# Substitutions in a nanobody against a DUF2249 protein

The target is a DUF2249 domain-containing protein from a Gammaproteobacteria bacterium, possibly one domain of a longer chain. Its binding site spans helices and neighbouring loops.

Target sequence: MNKRHLDVRGLEAPEPLEKILGELDSLKTDQQLEVTHWREPLLLYPVLEKKGWQHSTEYDEKTRVYLIRIWKGSL

Starting nanobody: EVQLVESGGGLVQPGRSLTLSCAASGFTVSDWVMGWYRQAPGKQRELVAAIVADSIEYADSVKGRFTISRDNAKNSIYLQMNSLRPEDTALYYCAALDLLRPFRTYWGQGTQVTVSS

The two are predicted to dock like this:
Amino acid sequence: MNKRHLDVRGLEAPEPLEKILGELDSLKTDQQLEVTHWREPLLLYPVLEKKGWQHSTEYDEKTRVYLIRIWKGSL
Amino acid sequence: EVQLVESGGGLVQPGRSLTLSCAASGFTVSDWVMGWYRQAPGKQRELVAAIVADSIEYADSVKGRFTISRDNAKNSIYLQMNSLRPEDTALYYCAALDLLRPFRTYWGQGTQVTVSS
Repeated sequence: MNKRHLDVRGLEAPEPLEKILGELDSLKTDQQLEVTHWREPLLLYPVLEKKGWQHSTEYDEKTRVYLIRIWKGSL
Repeated sequence: EVQLVESGGGLVQPGRSLTLSCAASGFTVSDWVMGWYRQAPGKQRELVAAIVADSIEYADSVKGRFTISRDNAKNSIYLQMNSLRPEDTALYYCAALDLLRPFRTYWGQGTQVTVSS
């Protein structure tokens, strides 16, 4: 699966959400968007669900960042 | 001509309640992501609560104390703030994110909430 990466660390809310939506607008069904964020993006999850995007979030203790993976459809 | 007008802020004692209102025009609140943000002096602006469709999210610091709601007939959102604490002191903003291109966020001018003895 091809990955696209977006780093939104240092951006003030809601700019991370704006940029994520922009990237998803052009994301193909065989691609995954991987987002790096300093904070858990509470606003993002309801938006992804409304638009039918799948997602998973993990926190990396060593780097102190949240990694959000977003993809469309199955498998 | 998107407009967001907040009201309901003020000075209150700890443990008391306030209700913030945000009247929207130029779009339909049920079609966008609506939220309340706050910014205390010297701190970054943070999300307090957001509503989209039937989904609601709260910041951990306000769960169980604050409630966001939407009234589609009045094209408005509200924030019921109960059990207020001094750390809730901030300028509270209504925000609206257009889910269509260019995915722009619009902001009100904010309403001040001060929790102090």

On the target, the site comprises L17, E18, L21, G22, D25, L42, L43, P46, V47 and K51 in helices, and A13, P14 and E40 in loops. Numbering is sequential along each chain and follows no antibody scheme.

All structures and binding changes here are computed, and none is confirmed by measurement. Each mutant is made from, and compared with, the working design, meaning the best nanobody so far.

## L99H

L99, in the nanobody's CDR3, rests against target V47, K50 and K51, and its backbone hydrogen-bonds to K51. Which way does predicted affinity move with histidine here?

Downward. H99 keeps the backbone bond and the contacts with V47 and K51 but loses K50. A polar ring probably suits this partly hydrophobic patch less well than an aliphatic side chain, and L99 stays.

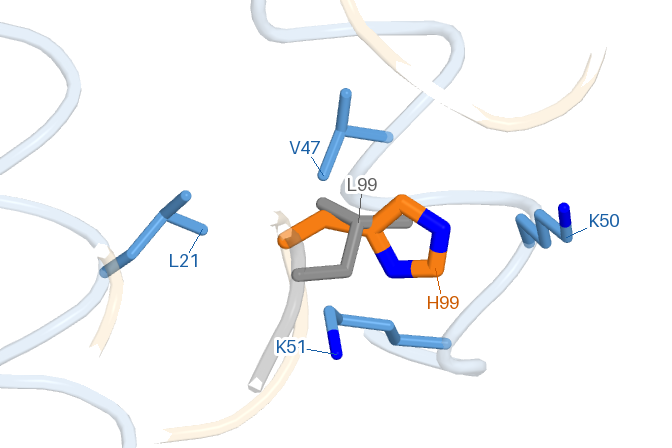
L99H, with the old side chain in gray, the new one in orange, and target L21, V47, K50 and K51 in blue. Each close-up shows one of several predicted models, with close polar atoms joined by dashes; the text follows the consensus of the predictions, so the two can differ.

## Y58W and T105N

Y58 in CDR2 only grazes target L42. T105 in CDR3 lies against target P14 and hydrogen-bonds to E18 through both backbone and side chain. Do Y58W and T105N together weaken predicted binding?

Yes, severely, and both are dropped. The mutant cannot be placed reliably on the target. Disrupting threonine's bonds is a plausible cause, but the two substitutions cannot be separated.

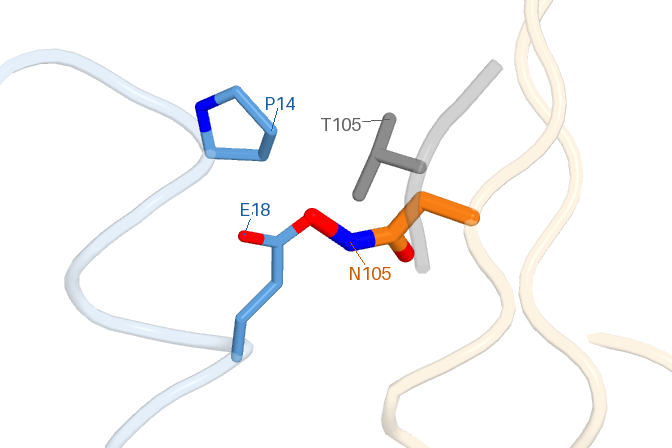
T105N beside target P14 and E18.

## F103R and R104M

In CDR3, F103 covers target L21, G22 and D25, while R104 brushes target E18. How does a mutant with arginine at 103 and methionine at 104 compare in predicted affinity?

It falls short of the working design. R103 forms a salt bridge with target D25, which nanobody R101 gives up, and it does not reach L21. M104 makes no lasting contact. Lost aromatic packing may matter, though either substitution could be responsible.

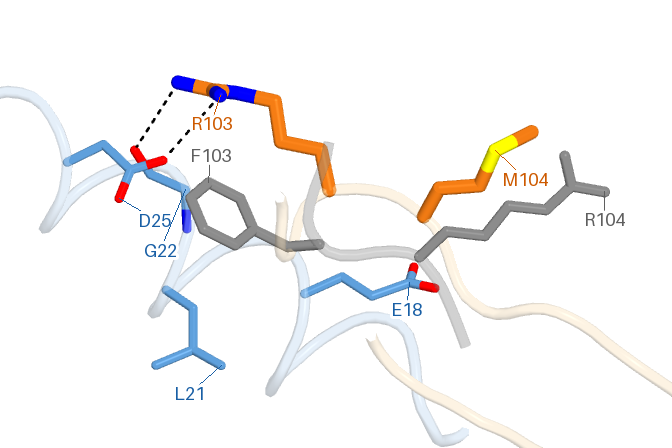
F103R and R104M with target E18, L21, G22 and D25.

## A59V and L97V

A59 in CDR2 scarcely reaches target L42, and L97 in CDR3 sits on target L17. Where does modelled affinity go when both become valine?

It stays about level, and neither is kept. V59 has no steady contact, while V97 holds target L17 and adds P14, suggesting that a smaller hydrophobic residue can serve at 97.

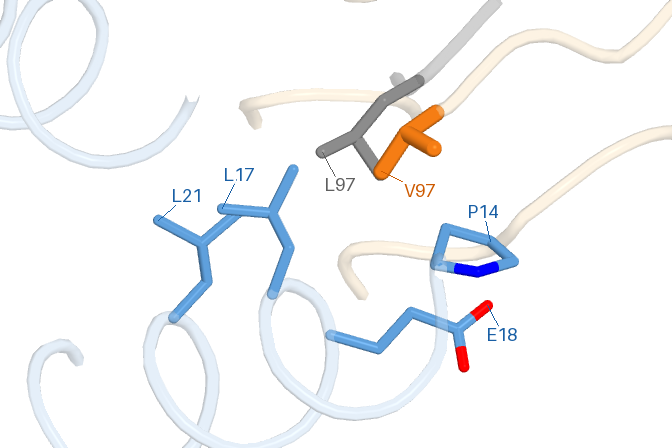
L97V among target P14, L17, E18 and L21.

## L99V

Nanobody L99 contacts target V47, K50 and K51. Is shortening it to valine expected to weaken binding?

No, predicted binding strengthens, and this mutant becomes the working design. V99 nestles against target L21 and V47 and preserves the backbone bond to K51. Elsewhere, nanobody E57 gains a salt bridge with target R39. A compact, nonpolar side chain seems to fit this patch better than leucine or histidine.

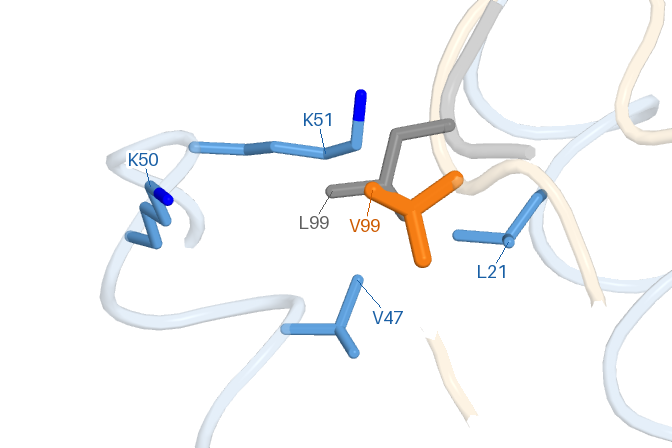
L99V with target L21, V47, K50 and K51.

## S55V

S55 in CDR2 makes only glancing contact with target L42, L43 and P46. How does the valine mutant compare with the working design?

It outperforms it in predicted affinity and is carried forward. V55 packs against those same residues, probably because its branched hydrocarbon matches a surface of leucine and proline better than a small hydroxyl does.

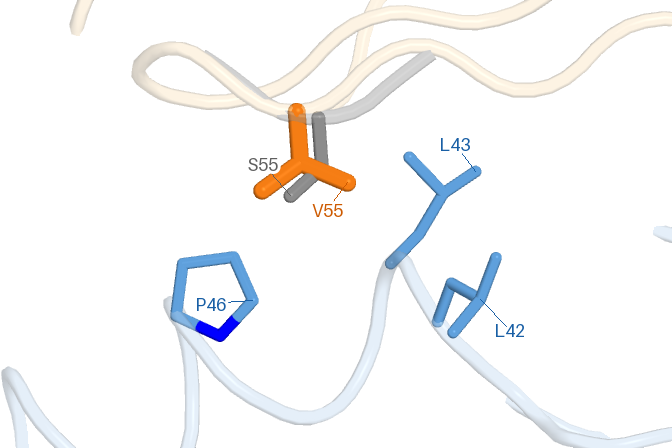
S55V beside target L42, L43 and P46.

## R104K

Nanobody R104 lies at the fringe of the interface, just reaching target E18. In which direction does lysine move computed affinity?

Hardly at all, so R104 remains. Lysine keeps both the positive charge and the faint contact, which may explain the tolerance.

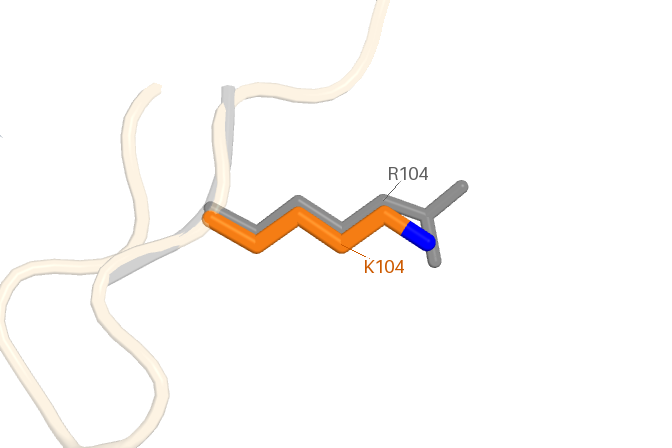
R104K, with no target residue near enough to be drawn.

## R104I

The same arginine, marginally in contact with target E18, now becomes isoleucine. Does this weaken predicted binding?

Yes, it does, and the substitution is discarded. I104 grazes E18 too, so the contacts do not explain the drop. Since lysine is tolerated, a flexible, positive side chain may be useful near this acidic residue.

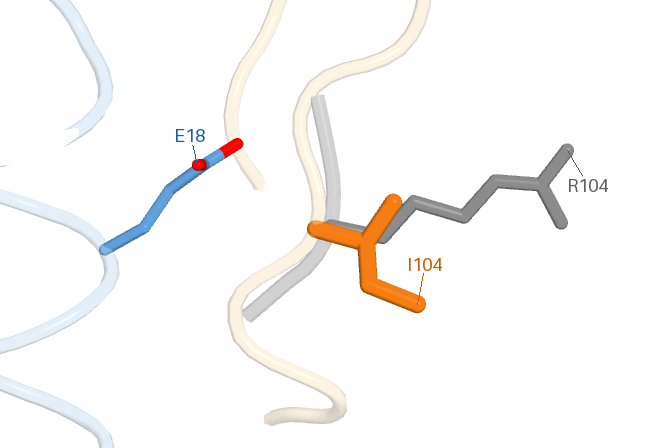
R104I near target E18.

## F103Y

Nanobody F103 lies across target L21, G22 and D25. How does predicted affinity compare once tyrosine adds a hydroxyl to the ring?

It closely matches the working design, which is retained. Y103 keeps the packing and hydrogen-bonds to D25, while nanobody V99 loses target L21. The gain and loss may cancel.

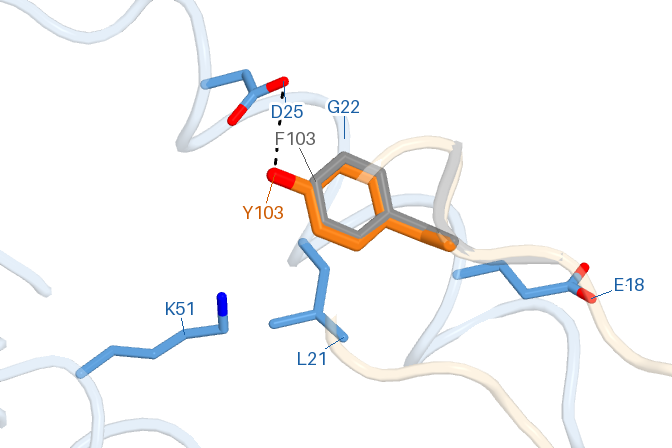
F103Y with target E18, L21, G22, D25 and K51.

## V33T

In the working design, V33 of CDR1 rests on target L17. Which way does predicted affinity move with the similarly shaped threonine?

Sharply downward, so V33 stays. T33 only skims target L17 and V47. Nanobody V99 and F103 both lose target L21, and R101 loses its salt bridge, although P102 picks up L21. A hydroxyl in this hydrophobic area probably unsettles the surrounding packing.

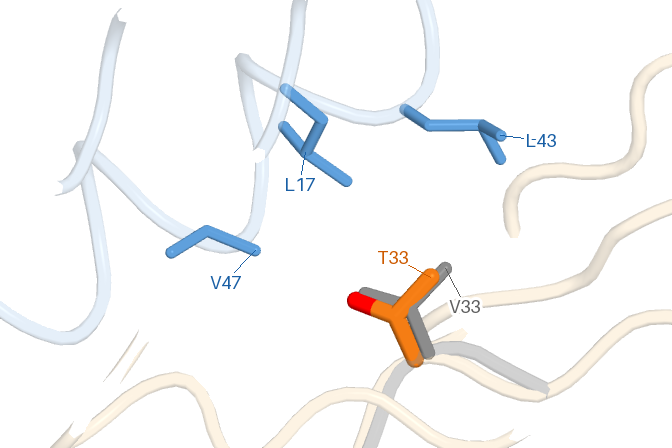
V33T among target L17, L43 and V47.

## V55F and L97V

Nanobody V55 touches target L42, L43 and P46, and L97 touches target L17. Do phenylalanine at 55 and valine at 97 weaken modelled binding?

Yes, greatly, and neither is adopted. F55 retains only P46, while V97 again meets target P14 and L17. Because L97V was tolerated in an earlier pair, the likelier cause is a ring too bulky for position 55.

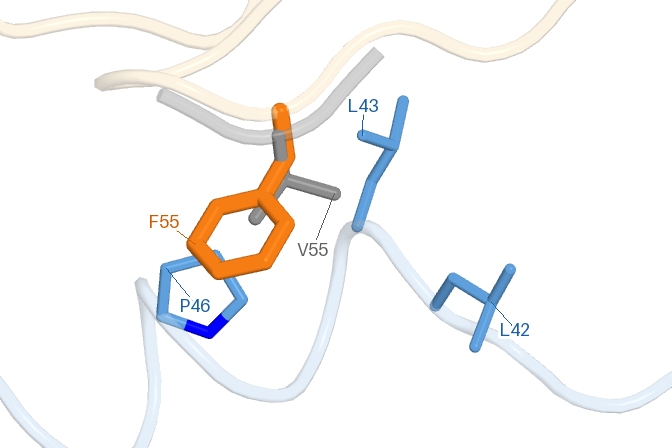
V55F beside target L42, L43 and P46.

## R101K

R101 in CDR3 forms a salt bridge with target D25. How does the lysine mutant measure up in expected affinity?

It comes out about even, and R101 stays. K101 makes the same salt bridge, so the two positive side chains appear interchangeable here.

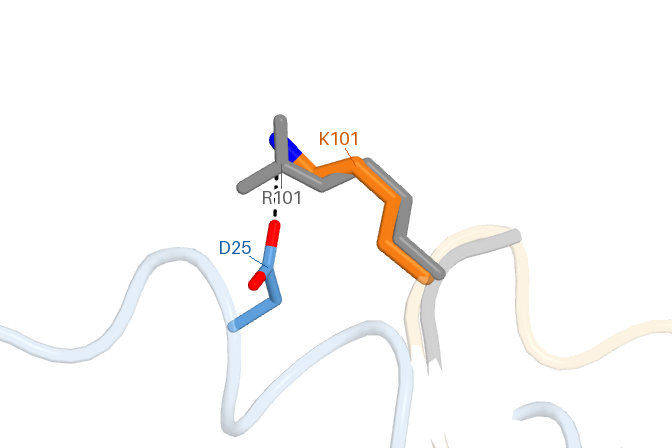
R101K with target D25.

## A53I

A53 in CDR2 lightly brushes target P46. Where does predicted affinity go with the larger isoleucine?

Essentially nowhere, so alanine remains. I53 packs against target P46 and K50, but contact at what may be an exposed rim seems to add little.

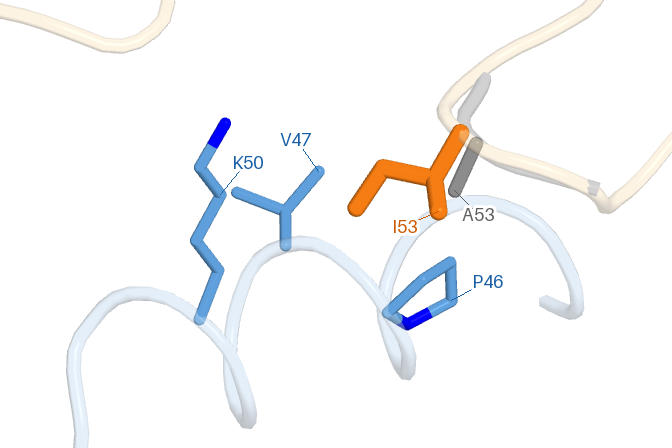
A53I near target P46, V47 and K50.

## V55Y and T105Y

Nanobody V55 sits on target L42, L43 and P46, while T105 meets target P14 and bonds to E18. Does tyrosine at both positions weaken predicted binding?

Yes, by a wide margin, and the working design stands. No reliable bound arrangement emerges. Large rings may crowd both spots, though their separate effects are unknown.

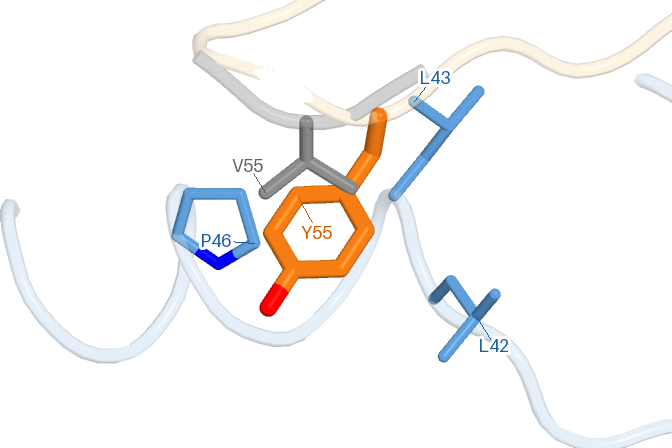
V55Y with target L42, L43 and P46.

## V52S and P102N

V52 in CDR2 leans on target L43, whereas P102 in CDR3 has no stable target contact. How does a mutant with serine at 52 and asparagine at 102 compare?

It is predicted to bind more tightly and becomes the working design. S52 still touches L43 and now hydrogen-bonds to its backbone. Nanobody A50 also gains contact with L43, while R101 loses its salt bridge. The new bond is a plausible reason, but N102, though it has no steady contact either, could help by altering the loop.

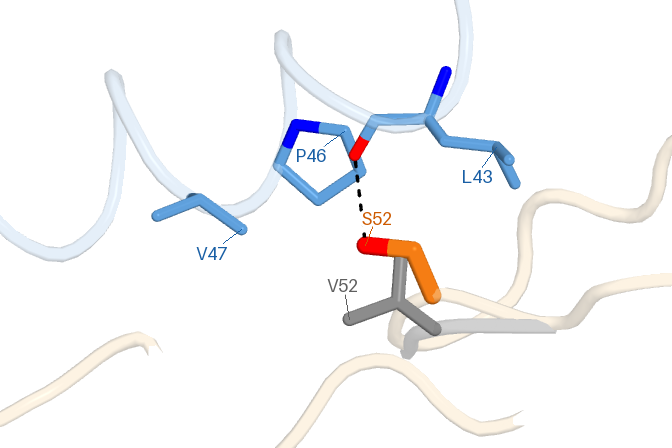
V52S beside target L43, P46 and V47.

## V99D and T105W

Nanobody V99 contacts target L21, V47 and K51, and T105 engages target P14 and E18. Which way does computed affinity move with aspartate at 99 and tryptophan at 105?

Steeply downward, and both are rejected. The mutant has no dependable placement on the target. A charge against hydrophobic residues, a bulky ring in threonine's place, or both could account for this.

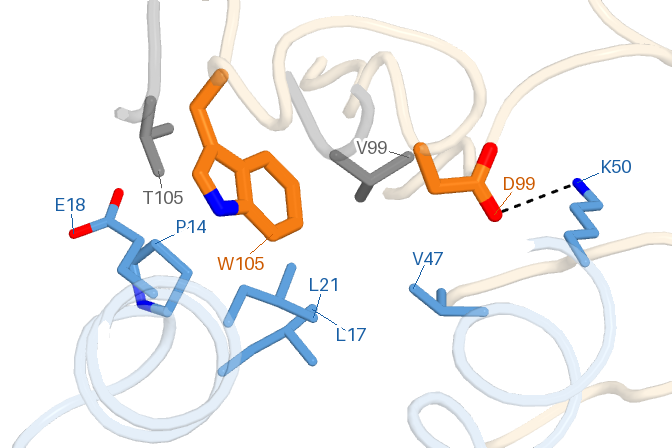
V99D and T105W with target P14, L17, E18, L21, V47 and K50.

## S52R

Nanobody S52 touches target L43 and bonds to its backbone. Does arginine here weaken predicted binding?

Yes, drastically, so serine stays. R52 contacts only target P46, and the hydrogen bond disappears. Nanobody A50 and A53 also lose their packing, suggesting that the long, charged side chain pushes this part of CDR2 away.

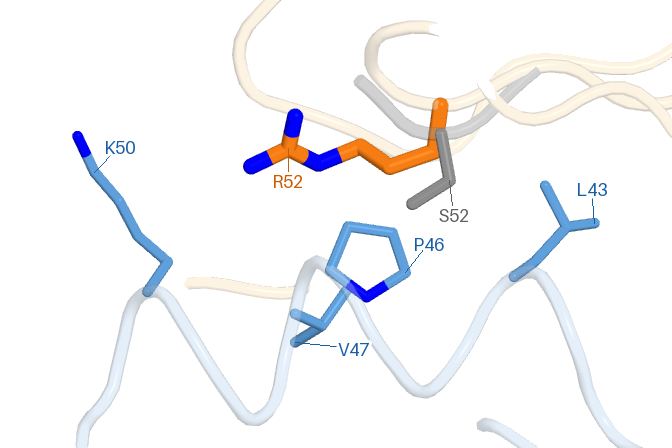
S52R among target L43, P46, V47 and K50.

## The resulting design

The best design overall carries V52S, S55V, L99V and P102N. It is predicted to bind far better than the starting nanobody, and its interface is modelled with confidence.

Final nanobody: EVQLVESGGGLVQPGRSLTLSCAASGFTVSDWVMGWYRQAPGKQRELVAAISADVIEYADSVKGRFTISRDNAKNSIYLQMNSLRPEDTALYYCAALDVLRNFRTYWGQGTQVTVSS

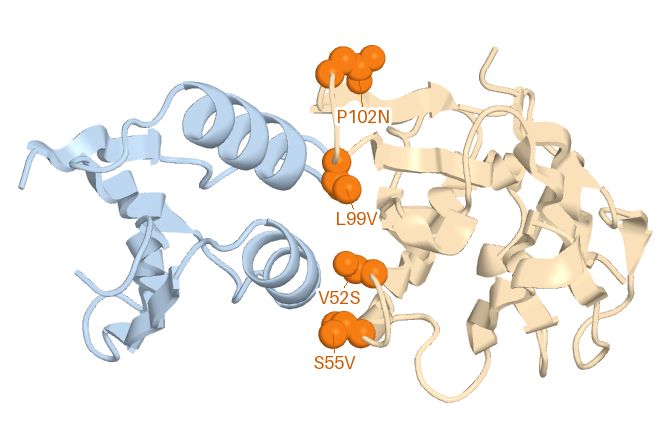
The whole final complex, with the target in pale blue, the nanobody in pale orange and the side chains that differ from the start as orange spheres.

## What this target wants from a binder

The predictions favor compact, nonpolar side chains on the target's hydrophobic surface: valine at nanobody position 33 near target L17, at 55 against L42, L43 and P46, and at 99 against L21 and V47. They also favor a small residue at 52, where serine bonds to the backbone of target L43, although its benefit appears only together with P102N.

In CDR3, either phenylalanine or tyrosine at 103 covers target L21, G22 and D25, and leucine or valine at 97 meets target L17. Position 104 fares better with a positive residue than with isoleucine. T105, bonded to target E18, is worth preserving: every mutant replacing it fares far worse, though each carries a second substitution. Nanobody framework residues Y37, L47 and W107 complete the interface at target A13 and P14.

The predictions argue against polar residues at nanobody positions 33 and 99, and against bulky ones at 52 and probably 55 and 105. Extra contact alone, as with A53I or F103Y, need not improve expected affinity.